# Side-chain swaps in a minibinder for Fanconi anemia core complex-associated protein 24

The target was Fanconi anemia core complex-associated protein 24.

Target sequence: MTTKANSPVTAGSIVVPLGHMIGNEKWRGSELAQRLQGKVRLIFEDGLGLVDFHLPNRTCILLISEADLVAGDEFKRRLVRFRNASSLRGIVIVEKTPISDQYYLGVQKLVVLELGMVLLPVANQGEASQLIIQLVREQSRDRGSNPFVGRQRARPAEPAVLQALQRIPGVGRTKALLLLQRFGSIHRLCNADSQELEQAVGQTAAQQIYTFLHS

Starting binder sequence: LPRLSAREARAVFDDALDILYRILARPAGTGDPDRVAYLWRNIREQGEEADVYVEELEEEERRARRQ

Predicted structure:
Amino acid sequence: MTTKANSPVTAGSIVVPLGHMIGNEKWRGSELAQRLQGKVRLIFEDGLGLVDFHLPNRTCILLISEADLVAGDEFKRRLVRFRNASSLRGIVIVEKTPISDQYYLGVQKLVVLELGMVLLPVANQGEASQLIIQLVREQSRDRGSNPFVGRQRARPAEPAVLQALQRIPGVGRTKALLLLQRFGSIHRLCNADSQELEQAVGQTAAQQIYTFLHS
Amino acid sequence: LPRLSAREARAVFDDALDILYRILARPAGTGDPDRVAYLWRNIREQGEEADVYVEELEEEERRARRQ
Repeated sequence: MTTKANSPVTAGSIVVPLGHMIGNEKWRGSELAQRLQGKVRLIFEDGLGLVDFHLPNRTCILLISEADLVAGDEFKRRLVRFRNASSLRGIVIVEKTPISDQYYLGVQKLVVLELGMVLLPVANQGEASQLIIQLVREQSRDRGSNPFVGRQRARPAEPAVLQALQRIPGVGRTKALLLLQRFGSIHRLCNADSQELEQAVGQTAAQQIYTFLHS
Repeated sequence: LPRLSAREARAVFDDALDILYRILARPAGTGDPDRVAYLWRNIREQGEEADVYVEELEEEERRARRQ
């Protein structure tokens, strides 16, 4: 028990300073923790219960390992208990590997559709550490500080989709708009064949988009 | 477990996209384009499930109003 103003056991009024994160004691000495400690200010606390890490802005990480998935349904009870017991924003990070892939659809339906929480897959704990570091850093930075990255619009849903599409090689703002207008949603775009893409944006861009989305 | 309403399902997708936007706004912060594509693919998969579910819920709601 490190009773700082940031104590996670203080009933959801946990305040994590920017650039810091509070980790469950079970992670002390782990390879994941070692990767995090070199990049962010990680403080360990006991008594975090179901939460693996607390981030700034009332955000939590719930990590589900490959072993958790293979072992059975206990992780599901953990997630349900968290959802019922907390008003904090939960981000579920799941190891999606060739072994655990068979369970992923079930995890996706539970986490997203039943519990209404964000699910982010990673291939291993190295990727998990990189993702967590980025989440901490994005919360501790002014979103407009990098002009090449701060081109998001005031309408979060539409501007975010347009920004995401522009990360596809060969897709600028004009082509992103054409794709959204033609396909109406991200999932329809991702399921488009090469000929459908070509009709929307031309042969060269269509090939780049198809290769990127199917790689 | 209770089913999400159509509105709740769309809100979960919007929240996931907002996270993706924040990460994608910093390409150098994620480390490589393959990581961006990986995250994008998984958000797409979540979106497909949510869209199917939302359409089913909306149709059920319409049918219930017609009695």

All structures and binding effects described here were predicted by computation, and none was measured in a laboratory.

1. The first design made the swap R22M in the starting binder, which served as the template. Arg22, in the binder's first helix, lay near the like-charged Arg89 of the target. The binder with R22M was predicted to underperform the template. It could not be placed reliably on the target, so no contacts explained why removing an apparent repulsion did not help.

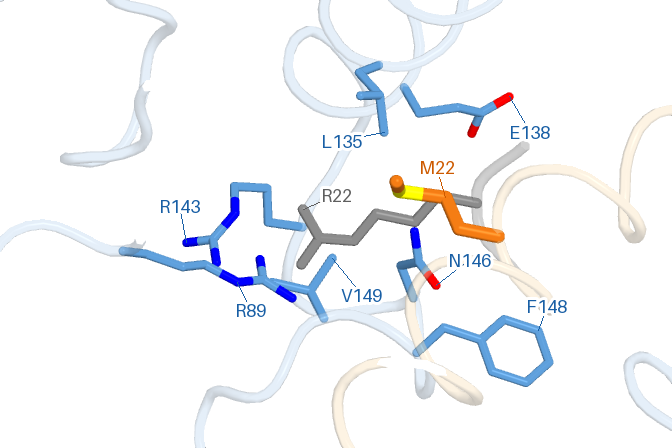
R22M is shown with the old side chain in gray, the new one in orange, and target residues including Arg89, Leu135 and Glu138 in blue. In every panel, a dashed line is a polar contact in that particular model; some don't hold up in repeat predictions, and the text doesn't count them.

2. D14E lengthened an acidic side chain in the first helix, where Asp14 had no lasting contact with the target. The computed verdict on binding was unfavorable. No dependable arrangement of the complex emerged, and the cost of the extra methylene group went unexplained.

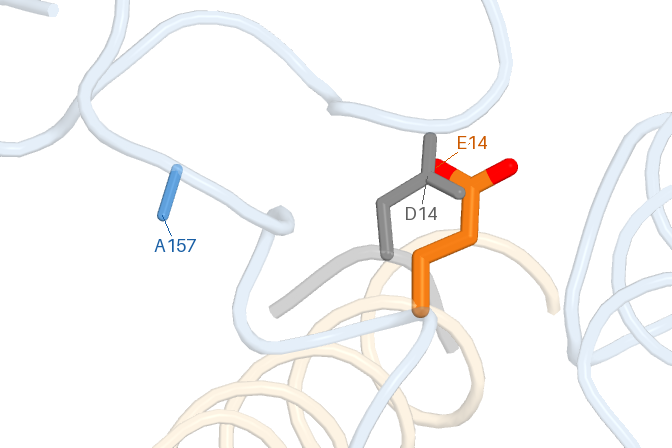
D14E is shown with target Ala157.

3. A16W put tryptophan in the first helix in place of an alanine that grazed target Val118. The prediction was that the swap weakened binding. The binder's position was uncertain, though an indole may have needed more room than this site offered.

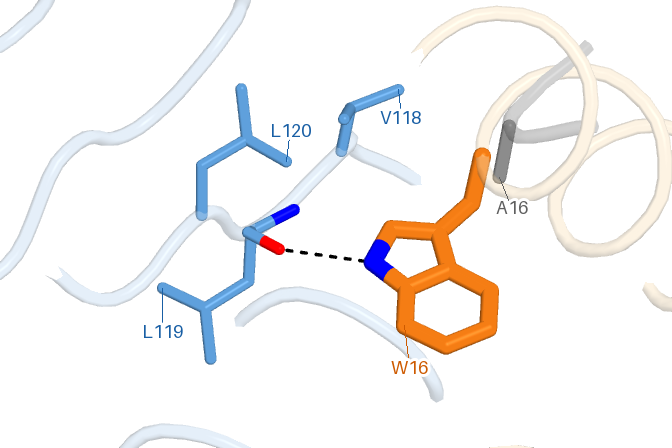
A16W is shown with target Val118, Leu119 and Leu120.

4. L24F replaced a first-helix leucine that rested against target Ala164. The modelled verdict on this variant was an impaired binder. It had no trustworthy fit to the target, so a mismatch between the rigid ring and the leucine's space remained a conjecture.

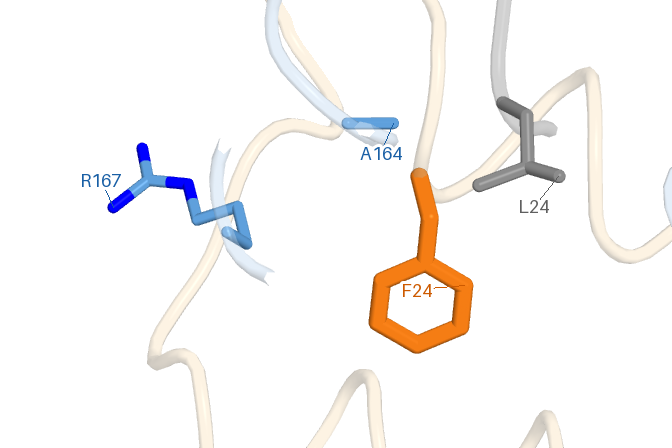
L24F is shown with target Ala164 and Arg167.

5. E45T changed the second helix, where Glu45 brushed target Tyr104 and Gln108. The swap appeared to leave predicted affinity lower. No reliable complex was obtained, but threonine's shorter reach, lack of charge or weaker preference for helices could have contributed.

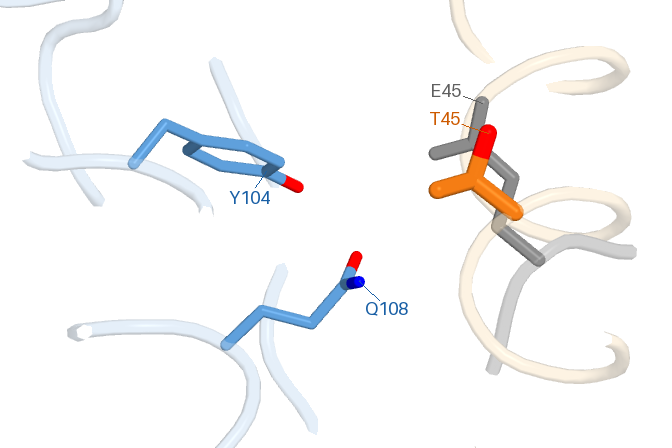
E45T is shown with target Tyr104 and Gln108.

6. W40R/R41Y altered neighbors in the second helix. Trp40 nestled among target Leu165, Ile168, Ile186, Cys190 and Leu213, while binder Arg41 scarcely reached target Ser215. The pair was computed to be a probable impairment, and the starting binder remained the template. The new contacts could not be established. Putting a charge into the tryptophan's hydrophobic site was a plausible cause, although neither swap was tested alone.

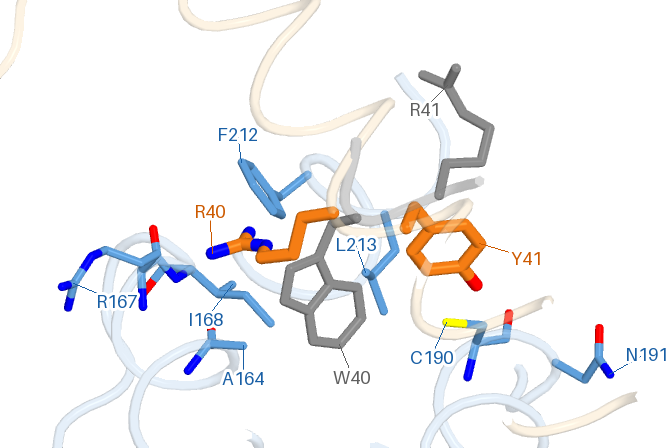
W40R/R41Y is laid onto the earlier design's pose, with target residues including Ile168, Cys190, Phe212 and Leu213.

7. D15E/Y53L changed both helices. Asp15, in the first, formed a salt bridge with target Arg89 and touched Val118, while Tyr53, in the second, leaned on target Leu113. The binder with these swaps was predicted to outbind the template by a wide margin, and it became the new template. Glu15 kept the aspartate's partners, and Leu53 settled against target Gln108. Elsewhere, binder Arg26 gained a hydrogen bond to target Gln134, binder Arg41 a salt bridge with target Glu127, and binder Asn42 a hydrogen bond to the backbone of target Pro121. The longer acid, the smaller hydrophobic residue or both may have let the whole binder seat better.

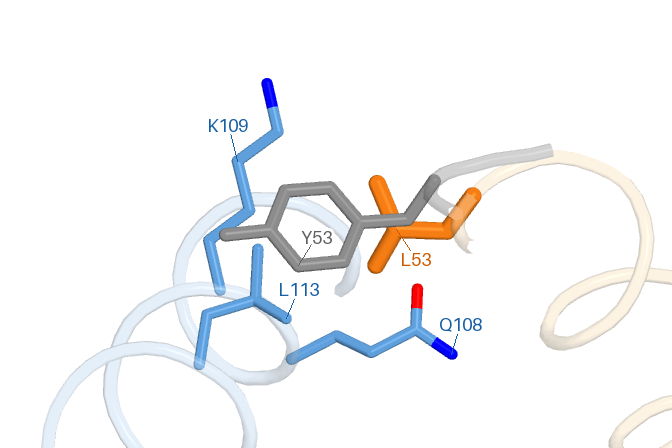
Y53L is shown with target Gln108, Lys109 and Leu113, the old binder being laid onto the new pose.

8. R35F replaced a second-helix arginine that made only glancing contact with target Gln130 and Gln134. The computed verdict on binding was favorable, and the swap was carried forward. Phe35 packed against both glutamines and target Leu131. Binder Thr30 also gained contact with target Gln134, and binder Asp32 hydrogen-bonded to target Gln130. The ring probably covered the leucine and the glutamines' hydrocarbon stems better than a flexible, charged chain had.

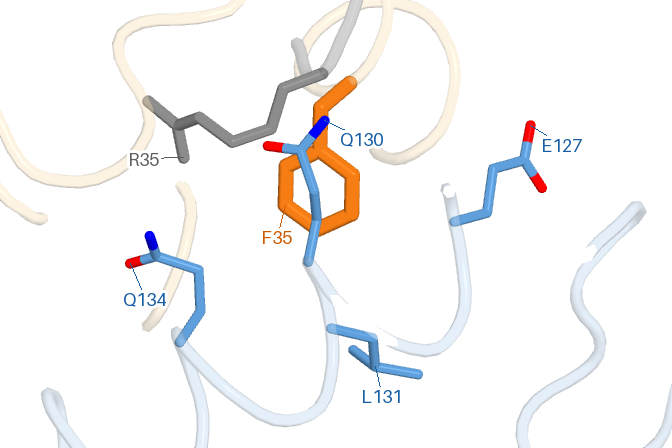
R35F is shown with target Glu127, Gln130, Leu131 and Gln134.

9. Y21E/P27L/N42A spanned both helices. In the first, Tyr21 lay against target Ala160, Val161 and Ile186, and Pro27 skimmed target Arg141 and Arg167. In the second, Asn42 hydrogen-bonded to the backbone of target Pro121. The prediction was that the swaps strengthened binding, and all three entered the template. Glu21 touched target Pro156 and Ile186 and hydrogen-bonded to both the backbone and side chain of target His187. Leu27 met target Gln134, while Ala42 had no steady partner. Binder Asp18 and Arg22 gained contact with target Ala154, though binder Leu24 let go of target Ala164 and Arg167. The bonds to the histidine may have outweighed the losses, but no swap was isolated.

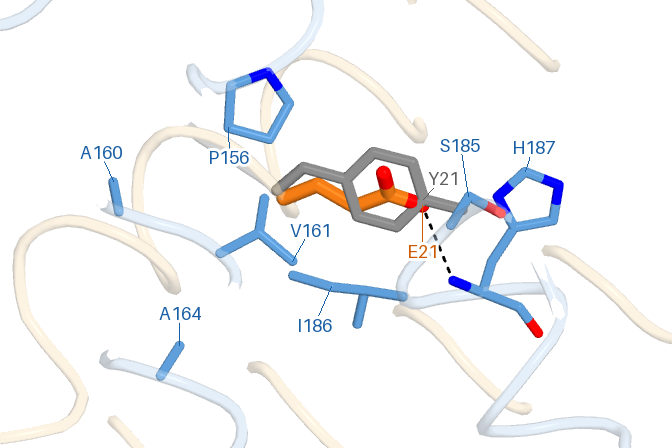
Y21E is shown with target residues including Pro156, Ala160, Ile186 and His187.

10. D14E/R26I/R44P replaced three charged residues. Binder Asp14 now formed a salt bridge with target Arg153, and Arg26 bonded to target Gln134 and Glu138 beside Arg141. Binder Arg44, in the second helix, touched target Cys190 and His214 and made hydrogen bonds with Asn191 and Leu213. The modelled verdict was an impaired binder, and the template stood. Glu14 merely brushed target His187, Ile26 kept only target Arg141, and Pro44 kept only target Cys190. The lost polar contacts could have mattered, as could proline, which lacks the amide hydrogen needed within a helix.

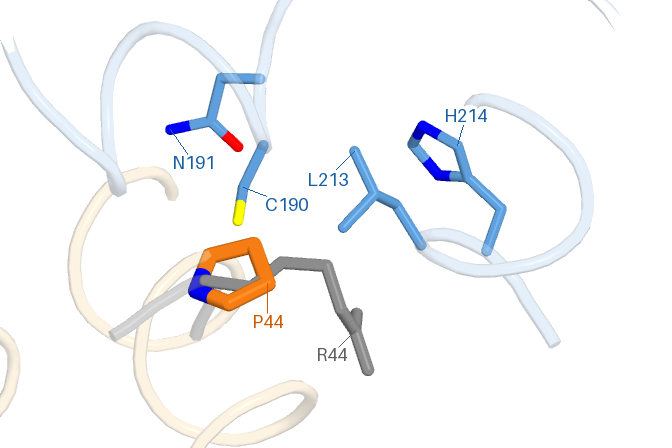
R44P is shown with target Cys190, Asn191, Leu213 and His214.

11. The next design carried R22S/F35I/G47F. Binder Arg22 paired with target Glu138 and lay along the target loop from Ala154 to Pro156. Phe35 covered target Gln130, Leu131 and Gln134, and Gly47, in the second helix, hardly touched target Asn191. The swaps appeared to leave predicted affinity lower and were not kept. Ser22 only hydrogen-bonded to target Glu138, Ile35 retained only target Gln130, and Phe47 met target His187, which binder Leu17 no longer touched. Reduced coverage by the smaller residues or crowding by the new ring may have been responsible.

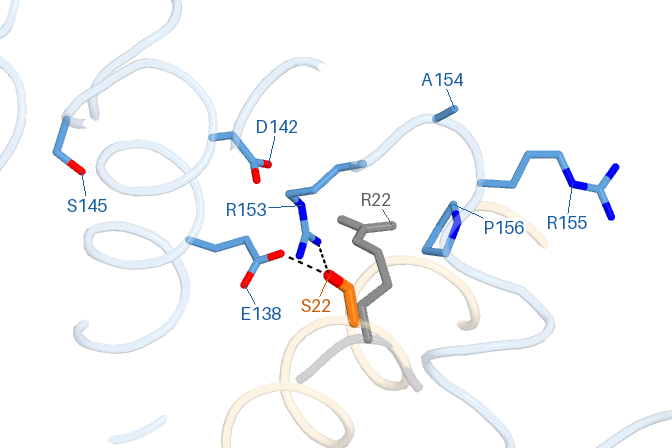
R22S is shown with target residues including Glu138, Ala154, Arg155 and Pro156.

12. D18E/L27E/Q46M followed. Asp18, in the first helix, formed a salt bridge with target Arg153 and a hydrogen bond to the Ala154 backbone. Binder Leu27 rested on target Gln134, and Gln46, in the second helix, bonded to the backbone of target Leu119. In the predictions this was a probable wash, so the template stayed. Glu18 only skimmed the target loop, but Glu27 hydrogen-bonded to target Gln134 and Met46 lay against target Leu120 and Pro121. Gains and losses may have cancelled.

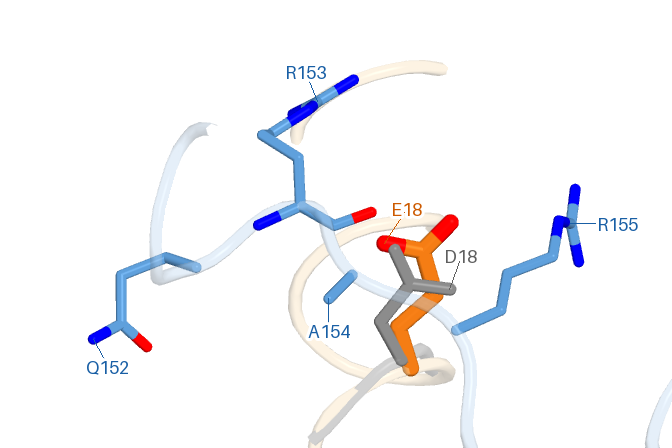
D18E is shown with target Gln152, Arg153, Ala154 and Arg155.

13. R22K/R26I replaced two first-helix arginines, both salt-bridged to target Glu138. The binder with these swaps was predicted to match the template and did not replace it. Lys22 kept its salt bridge and its contact with target Pro156, while Ile26 touched only target Arg141. The full set of bonds made by the arginines was apparently dispensable.

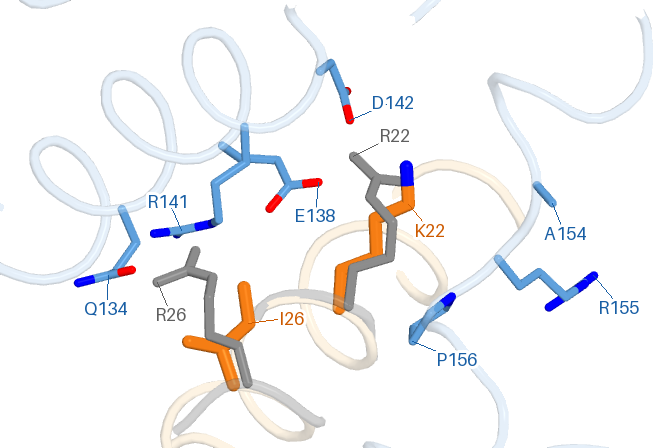
R22K/R26I is shown with target residues including Gln134, Glu138, Arg141 and Pro156.

14. R22M/R44M/Q46I made three polar positions hydrophobic. In the template, Arg22 paired with target Glu138, while binder Arg44 and Gln46 bonded to the target backbone at Leu213 and Leu119, respectively. The computed verdict on binding was neutral, and the swaps were not carried forward. Those bonds disappeared, but Met22 lay along target Arg155 and Pro156, Met44 kept target Cys190, Asn191 and His214, and Ile46 met target Pro121. Packing may have mattered more than charge here. R22M alone had fared worse in the starting binder, so its effect seemed to depend on the surrounding sequence.

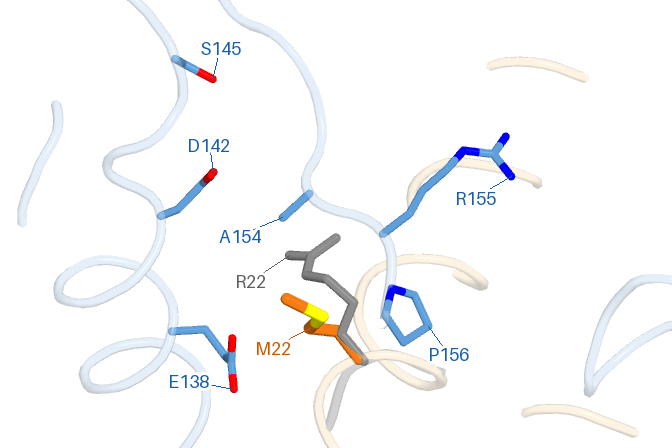
R22M is shown with target residues including Glu138, Arg155 and Pro156.

15. E48R reversed a charge in the second helix, where Glu48 grazed target Asn191. The prediction was that binding stayed unchanged, and the template was retained. Arg48 made the same faint contact, which suggested a peripheral position with little preference for either charge.

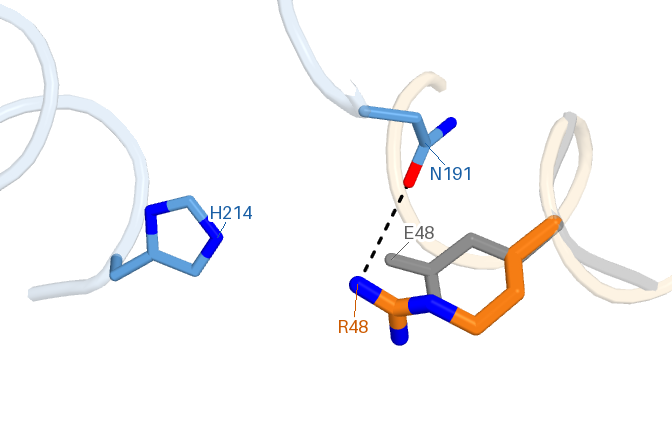
E48R is shown with target Asn191 and His214.

16. D32E lengthened an aspartate, in the loop between the binder's helices, that hydrogen-bonded to target Gln130. The modelled verdict was an equivalent binder, and the swap was not kept. Glu32 lost the bond and scarcely reached the glutamine. That bond was probably worth little, as is common where water can substitute.

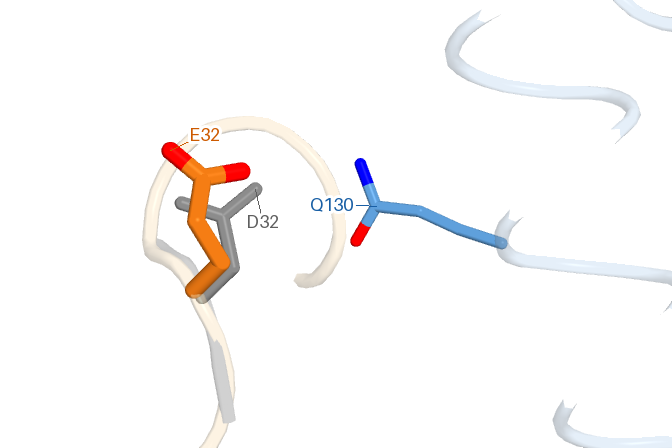
D32E is shown with target Gln130.

17. Y38F removed the hydroxyl from a second-helix tyrosine that bonded to the backbone of target Pro121 and lay against Val122 and Glu127. The swap appeared to leave predicted affinity where it was, and the template stood. Phe38 lost the hydrogen bond but preserved the packing, implying that the hydroxyl added little.

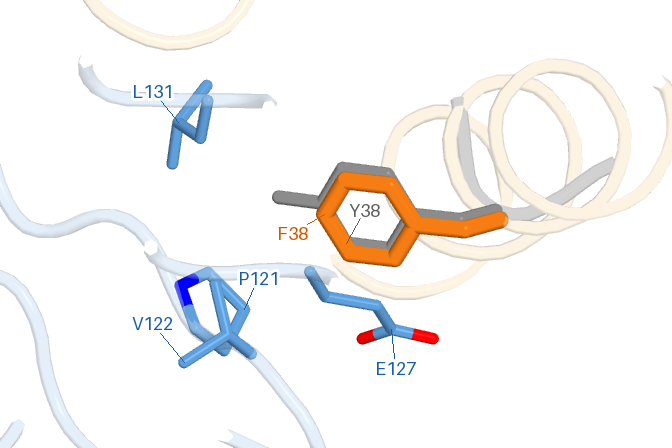
Y38F is shown with target Pro121, Val122, Glu127 and Leu131.

18. A9L/A16Q enlarged two first-helix alanines. Ala9 lightly touched target Val112 and Leu113, and Ala16 skimmed the target from Val118 to Leu120. The pair was computed to be a probable impairment and was not kept. Leu9 met target Leu105, while Gln16 touched target Gln108 and Val112 and bonded to the Leu119 backbone. The binder shifted, however, and its Leu4 lost its hold on target Leu113 and Gly116. As with A16W, added bulk may have prevented a close fit, although the two swaps were not separated.

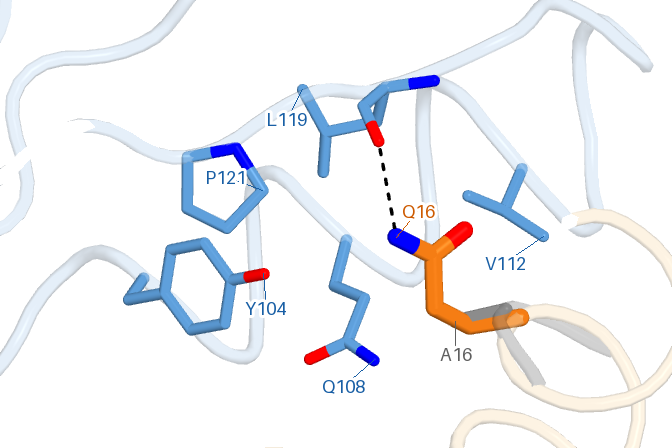
A16Q is shown with target residues including Gln108, Val112 and Leu119, the old binder being laid onto the new pose.

The best design overall was the ninth, which carried D15E/Y21E/P27L/R35F/N42A/Y53L and was predicted to bind far better than the starting binder, with a confidently modelled interface.

Final binder sequence: LPRLSAREARAVFDEALDILERILARLAGTGDPDFVAYLWRAIREQGEEADVLVEELEEEERRARRQ

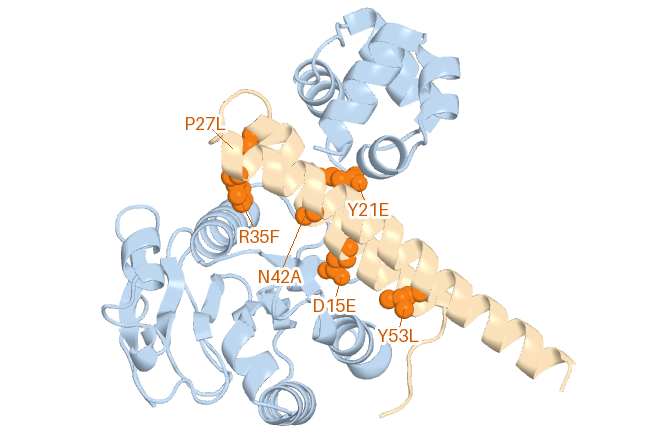
The final complex is shown with the target in pale blue, the binder in pale orange, and the side chains that differ from the start as orange spheres.

For this target, the predictions favored hydrophobic anchors along the binder's second helix: Trp40 among target Ile168, Ile186 and Leu213, Phe35 over target Leu131, and either tyrosine or phenylalanine at position 38. Of the retained swaps, only R35F was shown to help on its own. In combination, the predictions also favored Leu53 against target Leu105 and Gln108, Leu27 against target Gln134, and first-helix acids, with Glu15 facing target Arg89 and Glu21 facing target His187. Binder Asp14 and Asp18 both paired with target Arg153.

In the improved template, binder positions 22 and 44 tolerated other long side chains, and positions 26, 32, 46 and 48 also accepted change. The predictions disfavored bulk at binder position 16, glutamate at 14, phenylalanine at 24 and threonine at 45. They also went against combinations that put a charge at 40, placed proline at 44, or shortened 22 and 35 while enlarging 47.